Side-chain changes in a nanobody against a bacterial prolyl isomerase

The target was a bacterial peptidyl-prolyl cis-trans isomerase: MPCTEKTGCRWITTSSASIDPAVITTSSGLQYVDLVVGLGVPVAAGQTVSVHYVGSRQNGDVFDTSLTRGTPFEFTLGQGHVIQGFDEGVVGMRVGGRRRLNIPADMAYAPNPPGGAPGGPLVFDVQLLKFW

The starting nanobody, numbered sequentially like the target, was: QVQLVESGGGLVQAGGSLRLSCAASGYTDSITHYGWFRQAPGKEREGVAAMDTEDGNTLYADSVKGRFTISRDKGKNTVYLQMDSLKPEDTATYYCAALVEVEEYVLELHWGQGTQVTVSS

Predicted starting complex, target first:
Amino acid sequence: MPCTEKTGCRWITTSSASIDPAVITTSSGLQYVDLVVGLGVPVAAGQTVSVHYVGSRQNGDVFDTSLTRGTPFEFTLGQGHVIQGFDEGVVGMRVGGRRRLNIPADMAYAPNPPGGAPGGPLVFDVQLLKFW
Amino acid sequence: QVQLVESGGGLVQAGGSLRLSCAASGYTDSITHYGWFRQAPGKEREGVAAMDTEDGNTLYADSVKGRFTISRDKGKNTVYLQMDSLKPEDTATYYCAALVEVEEYVLELHWGQGTQVTVSS
């Protein structure tokens, strides 16, 4: 089922999970909150991960999601293959966890990015599915 | 409908070893990951190990790397935590955990009742 609402998505439901209410601001200016804390050990730079995500502008407009493509998105953490805020923001997640990233504009796409990606600050909801 | 039962905890001297077991029952074919976490009184829960059931890939907390090993007996639906070179700082209640996919990308986290490990100096 595609996730078209920020709070109504079933793909992020964990019946036994605890939610960490603390908003964390990193030294780079990235903000995040763990909506669901996952299992076990946090993932680190150098690992390959599989995620589902919903990316939106600050006004809530969804501009991209892996859910409509039907396959999780795989990438290696810390290699610059994704925008800086996403690359930094997934580090420290635990498998099964859900994290909301508030990515400032300077860690997101450049203004007027090629390919129609949104400029400005972004919000991502991310669920970590696997690690390697 | 997945249930996890830990065993193998106890009192051990520093430098010693223990092996924790976690027997999984129910719809175990849907378990995507097993893990162990621990919690000492008055402290936050700490993840110690995780294992992917498909590929066997593992992760360990830095505090236990080289000392703890997660492993699995697939035939018995049992996951283990071998704990060597134990330190008083390892004293905690240890919980087995499983991540279960109940629908496409709908995940449930299950954990057991816990087993006490006490490491005396």
């Amino acid at each position: 089922m595609p996730c078209t609402e920020k709070t109504g998505c079933r793909w992020i439901t964990t019946s036994s999970a605890s939610i960490d209410p603390a908003v964390i601001t990193t030294s780079s200016g990235l903000q995040y909150v763990d909506l669901v804390v996952g299992l076990g050990v946090p993932v680190a730079a150098g690992q390959t991960v599989s995620v589902h995500y919903v990316g939106s502008r600050q006004n809530g407009d969804v501009f991209d999601t892996s859910l409509t493509r039907g396959t999780p998105f795989e990438f290696t953490l810390g290699q610059g293959h994704v925008i800086q805020g996403f690359d930094e923001g997934v580090v420290g997640m635990r498998v099964g966890g859900r994290r909301r990233l508030n990515i400032p504009a300077d860690m997101a796409y450049a203004p007027n990015p090629p390919g129609g990606a949104p400029g400005g600050p972004l919000v991502f909801d991310v669920q970590l599915l696997k690690f390697w | 409908q997945v249930q996890l039962v830990e065993s193998g905890g106890g009192l051990v001297q520093a430098g010693g070893s223990l092996r924790l077991s976690c027997a999984a029952s129910g719809y175990t074919d849907s378990i995507t990951h097993y893990g162990w976490f621990r919690q000492a009184p008055g402290k936050e829960r700490e993840g110690v190990a995780a294992m992917d059931t498909e590929d066997g890939n593992t992760l360990y907390a830095d505090s236990v790397k080289g000392r703890f090993t997660i492993s699995r007996d697939k035939g018995k639906n049992t996951v283990y935590l071998q704990m060597d070179s134990l330190k008083p700082e390892d004293t905690a209640t240890y919980y087995c955990a499983a991540l279960v996919e109940v629908e496409e990308y709908v995940l449930e986290l299950h954990w057991g009742q816990g087993t006490q490990v006490t490491v005396s100096s």

All structures here were predicted, and every verdict on binding was computed from them, not measured.

The first candidate, H33W with G35E, gave a large predicted loss against the starting design, the initial reference. In the binder's CDR1, His33 had rested against target Val95 and Lys130, while Gly35 grazed target Leu39. The candidate could not be placed with confidence. Added bulk, or a charge beside a hydrophobic leucine, may have been responsible.

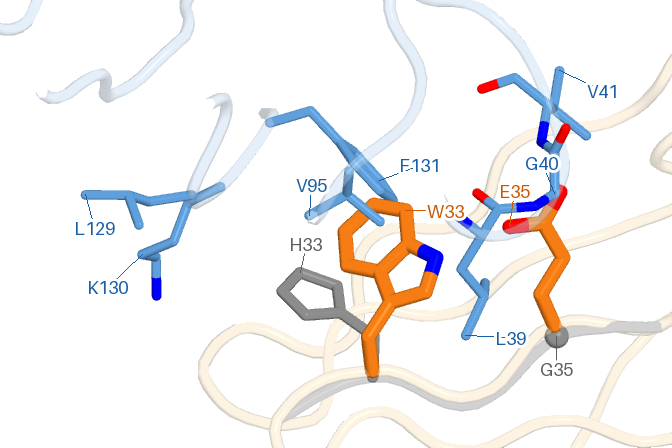
H33W and G35E overlaid on the reference pose near target Leu39, Val95 and Lys130, with old side chains gray, new ones orange and target residues blue. Here and below, any dashes link polar atoms that lie close in one sampled model; a bond that most other predictions lack is treated as absent in the text.

Predicted binding was sharply reduced by H33F with N57I. Phenylalanine removed the hydrogen-bonding ring nitrogens of binder His33, and isoleucine replaced a CDR2 asparagine that only brushed target Phe131 and Trp132. No reliable pose emerged to separate their effects.

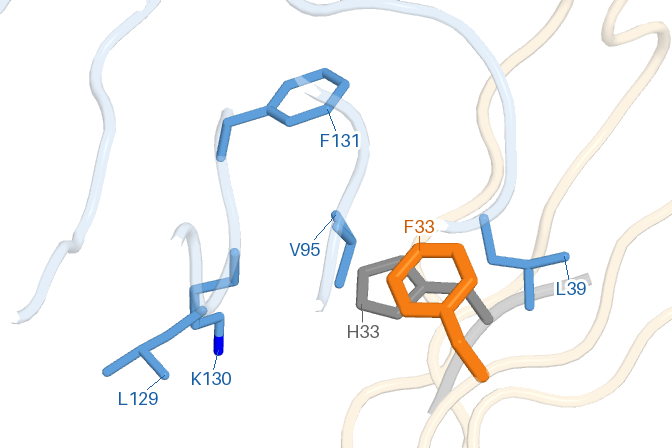
H33F beside target Val95, Leu129 and Lys130.

T58I with L59F underperformed in silico. In CDR2, Thr58 had made marginal contact with target Phe131, and Leu59 had lain against target Val41, Gln47 and Phe131. Both replacements were larger and nonpolar, but the pose was too uncertain to explain the loss.

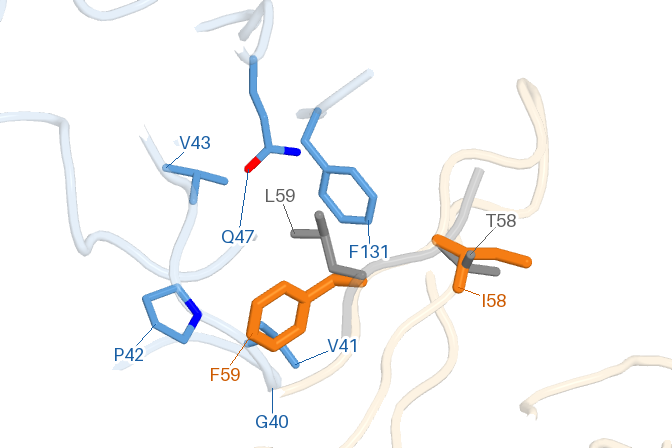
T58I and L59F overlaid on the reference pose near target Val41, Gln47 and Phe131.

N57M with L99I produced a large predicted gain and became the reference. Unlike the asparagine, binder Met57 packed against target Lys130 and Trp132, as suits a long, flexible, nonpolar side chain. In CDR3, Leu99 had contacted target Val95 and Gly96, whereas Ile99 met Leu39 and Gly96.

The pose also shifted. Binder His33 gained contact with target Gly96 and a hydrogen bond to the Leu129 backbone, and binder Ala50 moved from target Phe131 to Leu39, while a few other contacts lapsed. Neither mutation could be credited alone.

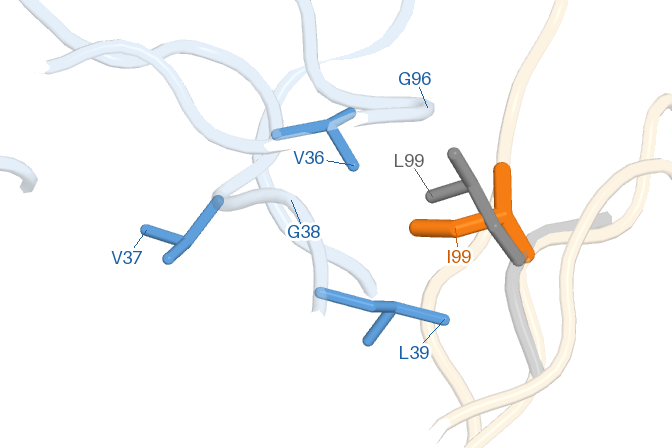
L99I near target Leu39 and Gly96, with the old binder overlaid on the new pose.

E104R with Y105F, both in CDR3, was favored by the calculation and was carried forward. Binder Glu104 had touched target Pro2; in a shifted pose, Arg104 lay against target Leu67 and hydrogen-bonded to its backbone. Binder Tyr105 had contacted target Pro2 and Leu67. Phe105 kept its backbone hydrogen bond to target Arg98 and nestled among His52, Tyr53, Val54, Leu67, Arg98, Asp125, Val126 and Gln127. Losing the hydroxyl plausibly let the ring settle against these mostly strand residues, although the arginine may also have helped.

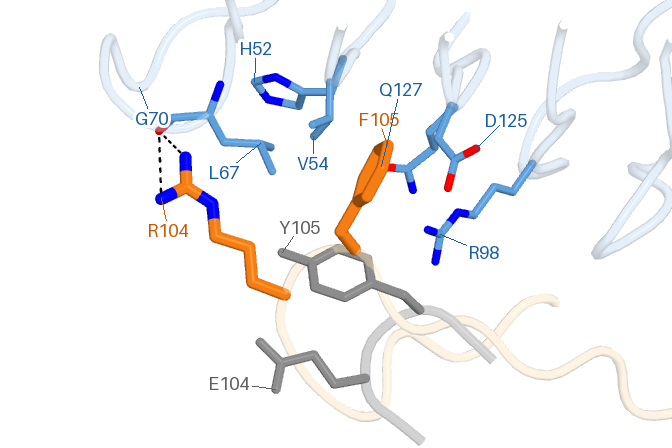
E104R and Y105F among target His52, Val54, Leu67, Arg98 and Gln127.

I99P with E101D was strongly disfavored by the calculation and left no dependable pose. Proline may have distorted CDR3 where Ile99 had met target Leu39 and Gly96. Binder Glu101 had only skimmed target Gln127, so the effect of shortening it was unclear.

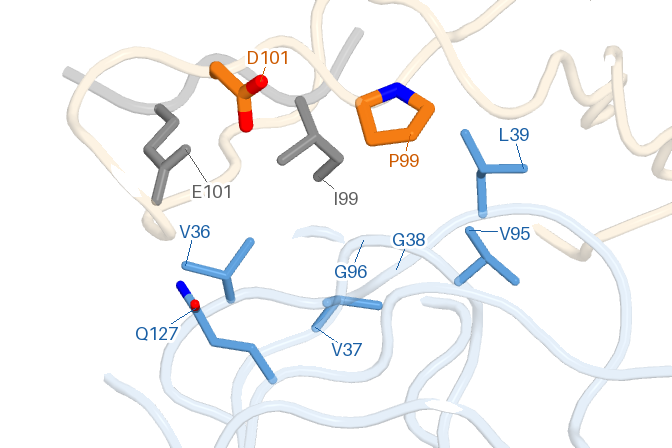
I99P and E101D near target Leu39, Gly96 and Gln127.

With I99V and L107F, predicted binding was essentially unchanged, and the reference stayed. Binder Val99, branched at the beta carbon like isoleucine, preserved the contacts with target Leu39 and Gly96. Binder Phe107 kept the leucine's contact with target Gln127 and traded Val36 for Arg98. Both mutations seemed tolerated, unless their effects cancelled.

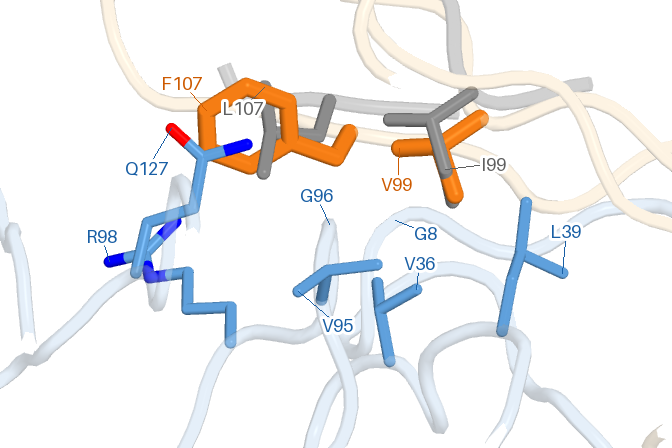
I99V and L107F near target Val36, Leu39, Gly96, Arg98 and Gln127.

I99L with L109Q was far inferior by the score. Binder Leu99 still reached target Leu39 and Gly96, and Gln109 turned a glancing CDR3 contact into a hydrogen bond with the target's Val37 backbone. However, the pose moved, and binder His33 lost its hold on target Gly96 and Leu129, including the backbone hydrogen bond. A new bond in one place apparently did not repay the losses elsewhere.

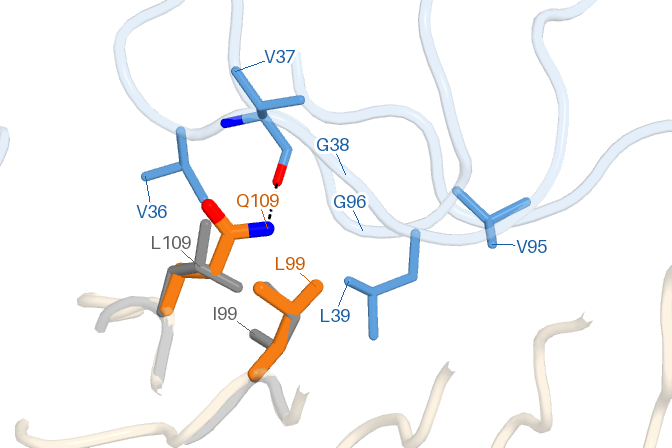
I99L and L109Q near target Val37, Leu39 and Gly96, with the old binder overlaid on the new pose.

G35Y with L59V brought a large predicted loss, with no trustworthy pose. Tyrosine may have been too bulky where binder Gly35 approached target Leu39, as glutamate may have been earlier. Valine also shortened a side chain that had reached target Val95 and Phe131.

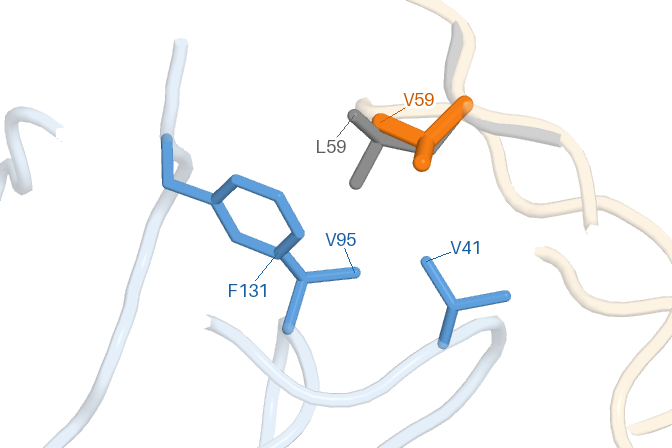
L59V overlaid on the reference pose near target Val41, Val95 and Phe131.

I99L with L109F underperformed badly in silico. Binder Leu109 had sat loosely near target Trp11, Val36, Val37 and Leu39, a nonpolar patch that might seem to suit a ring. The candidate had no convincing placement, though, and the blame could not be divided between that ring and the altered branching at binder position 99.

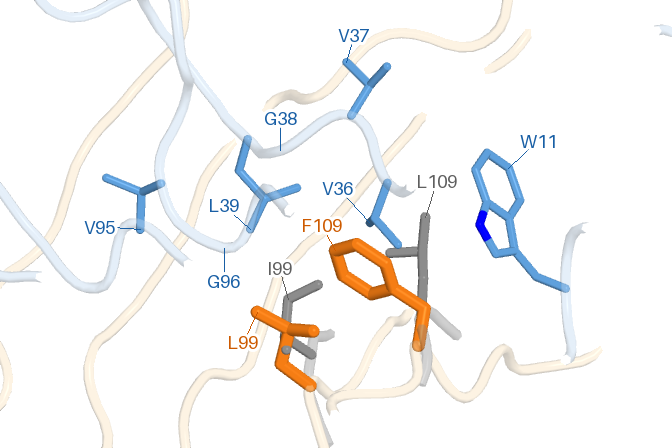
I99L and L109F near target Trp11, Val36, Val37 and Leu39.

For H33N with I99L, predicted binding was greatly reduced. Binder His33 had packed against target Val95, Gly96 and Leu129 and bonded to the Leu129 backbone; the smaller asparagine merely brushed Leu39 and Val95. Binder Leu99 retained the isoleucine's partners, but the pose shifted. Binder Arg104 lost its hydrogen bond and Phe105 left target Tyr53 and Val54, which a new salt bridge from binder Glu103 to target Arg10 apparently could not offset.

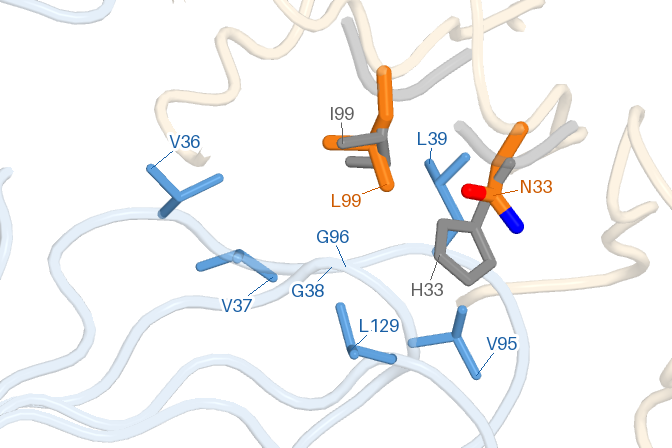
H33N and I99L near target Leu39, Val95, Gly96 and Leu129.

The calculation heavily disfavored H33Y with A50T, and the pose was unresolved. Tyrosine enlarged the ring at binder position 33, while threonine added bulk and polarity where binder Ala50 met target Leu39. Together with the tryptophan, phenylalanine and asparagine candidates, this suggested that histidine's size and hydrogen bonding both mattered, though it was never mutated alone.

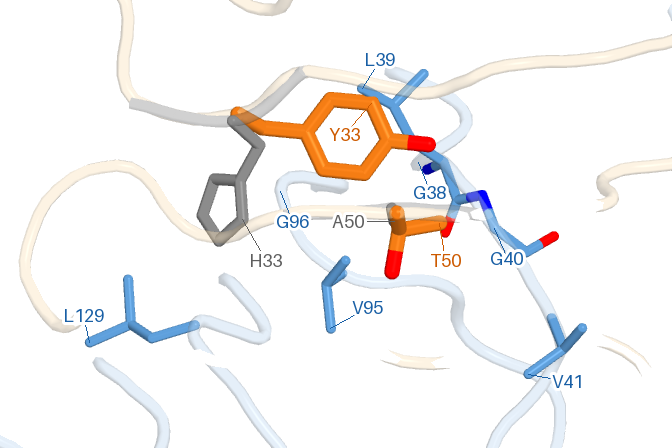
H33Y and A50T overlaid on the reference pose near target Leu39, Val95 and Leu129.

D52M with L59F left predicted binding about level and was not retained. Binder Met52 exchanged the aspartate's salt bridge to target Lys130 for packing against Leu129 and Lys130. Binder Phe59 kept target Val95 and Phe131 and added Lys130. Nonpolar contact with the lysine's long side chain may have made up for the lost charge pair.

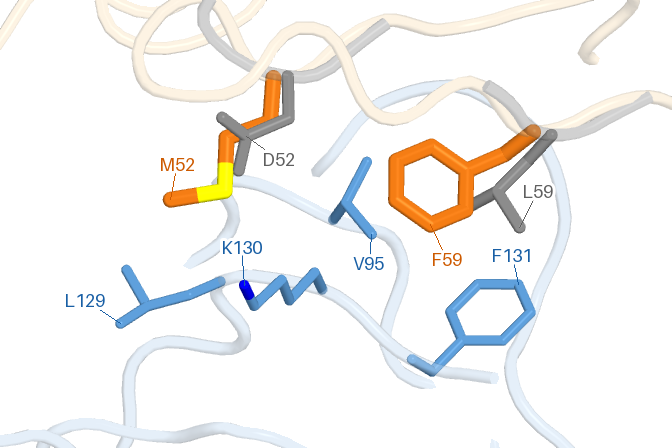
D52M and L59F beside target Val95, Leu129, Lys130 and Phe131.

M57Y with L107F outperformed the reference in silico and replaced it. Where binder Met57 had contacted target Lys130 and Trp132, Tyr57 lay against Val95, Lys130 and Phe131 and hydrogen-bonded to the Phe131 backbone. Binder Leu59 also gained target Gly40, and Phe107 again exchanged target Val36 for Arg98. Since L107F had appeared in an earlier neutral pair, the tyrosine was the likelier contributor, though it was not isolated.

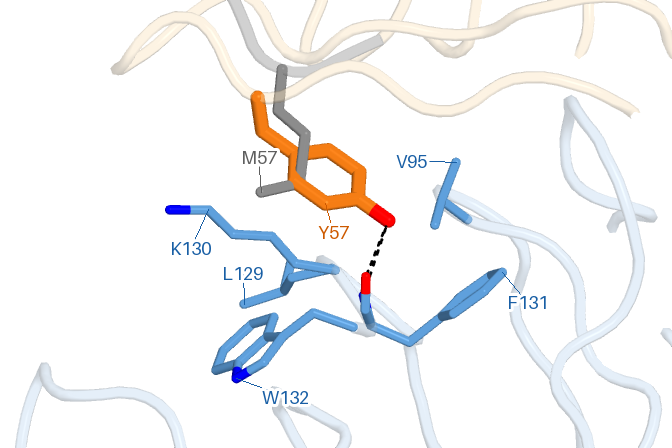
M57Y beside target Val95, Lys130, Phe131 and Trp132.

Y57N with F105Y restored two starting residues and caused a large predicted loss. Binder Asn57 lost the tyrosine's packing and hydrogen bond, scarcely reaching target Phe131. In an altered pose, binder Tyr105 gave up the phenylalanine's strand contacts and touched target Trp11 and Leu67, while binder Arg104 lost its hydrogen bond. This again suggested that the hydroxyl fitted poorly there, although both reversions could have contributed.

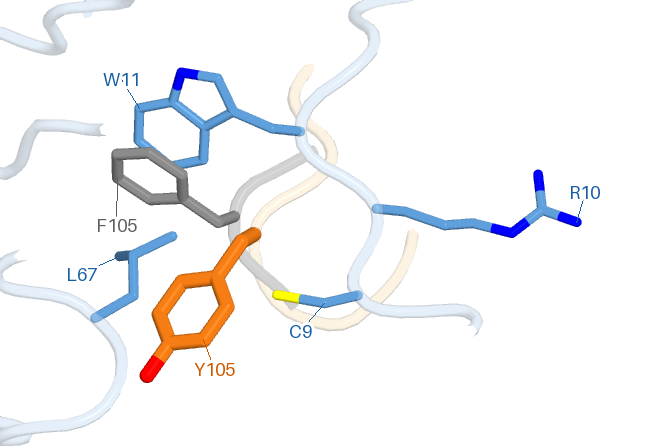
F105Y near target Trp11 and Leu67, with the old binder overlaid on the new pose.

D55Y with I99L was much inferior by the score and yielded no credible pose. Tyrosine removed the charge that had paired binder Asp55 with target Lys130. Every candidate returning to Leu99 had now fared far worse, which pointed to a preference for beta branching beside target Leu39 and Gly96, although a second mutation was always present.

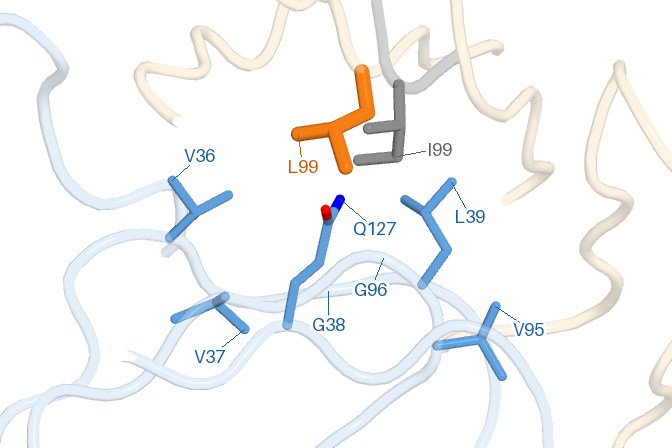
I99L near target Leu39, Val95 and Gly96.

The best design carried N57Y, L99I, E104R, Y105F and L107F. Its interface was modelled with confidence, and its predicted binding was greatly improved over the start: QVQLVESGGGLVQAGGSLRLSCAASGYTDSITHYGWFRQAPGKEREGVAAMDTEDGYTLYADSVKGRFTISRDKGKNTVYLQMDSLKPEDTATYYCAAIVEVERFVFELHWGQGTQVTVSS

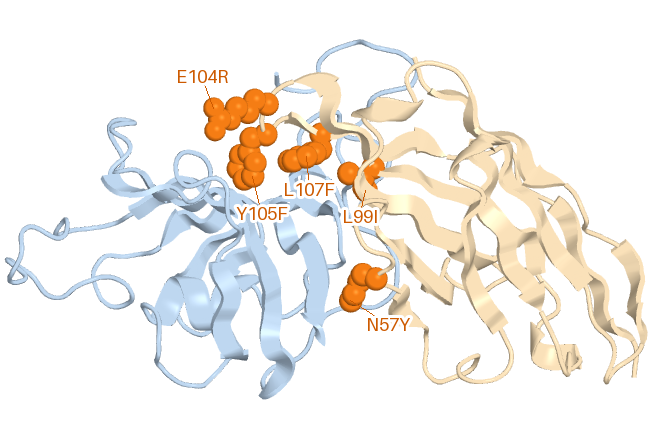
The final complex, with the target pale blue, the binder pale orange and side chains that differ from the start as orange spheres.

The predictions favored a binder that combined close packing with hydrogen bonds to the target's backbone. In CDR3, that meant phenylalanine at 105 against the strands bearing target His52 and Gln127, arginine at 104 reaching target Leu67, and a beta-branched isoleucine or valine at 99 beside target Leu39 and Gly96. Position 107 accepted leucine or phenylalanine. In CDR1 and CDR2, the preferred residues were histidine at 33 for the target's Leu129 backbone, tyrosine at 57 for its Phe131 backbone, and a sizeable hydrophobic side chain at 59. Binder Asp52 and Asp55 paired with target Lys130, though the former appeared replaceable.

The calculations argued against replacing binder His33, enlarging Gly35 or Ala50 near target Leu39, placing leucine or proline at 99, and restoring Asn57 with Tyr105. Because mutations always came in pairs, these preferences for individual positions remained inferences.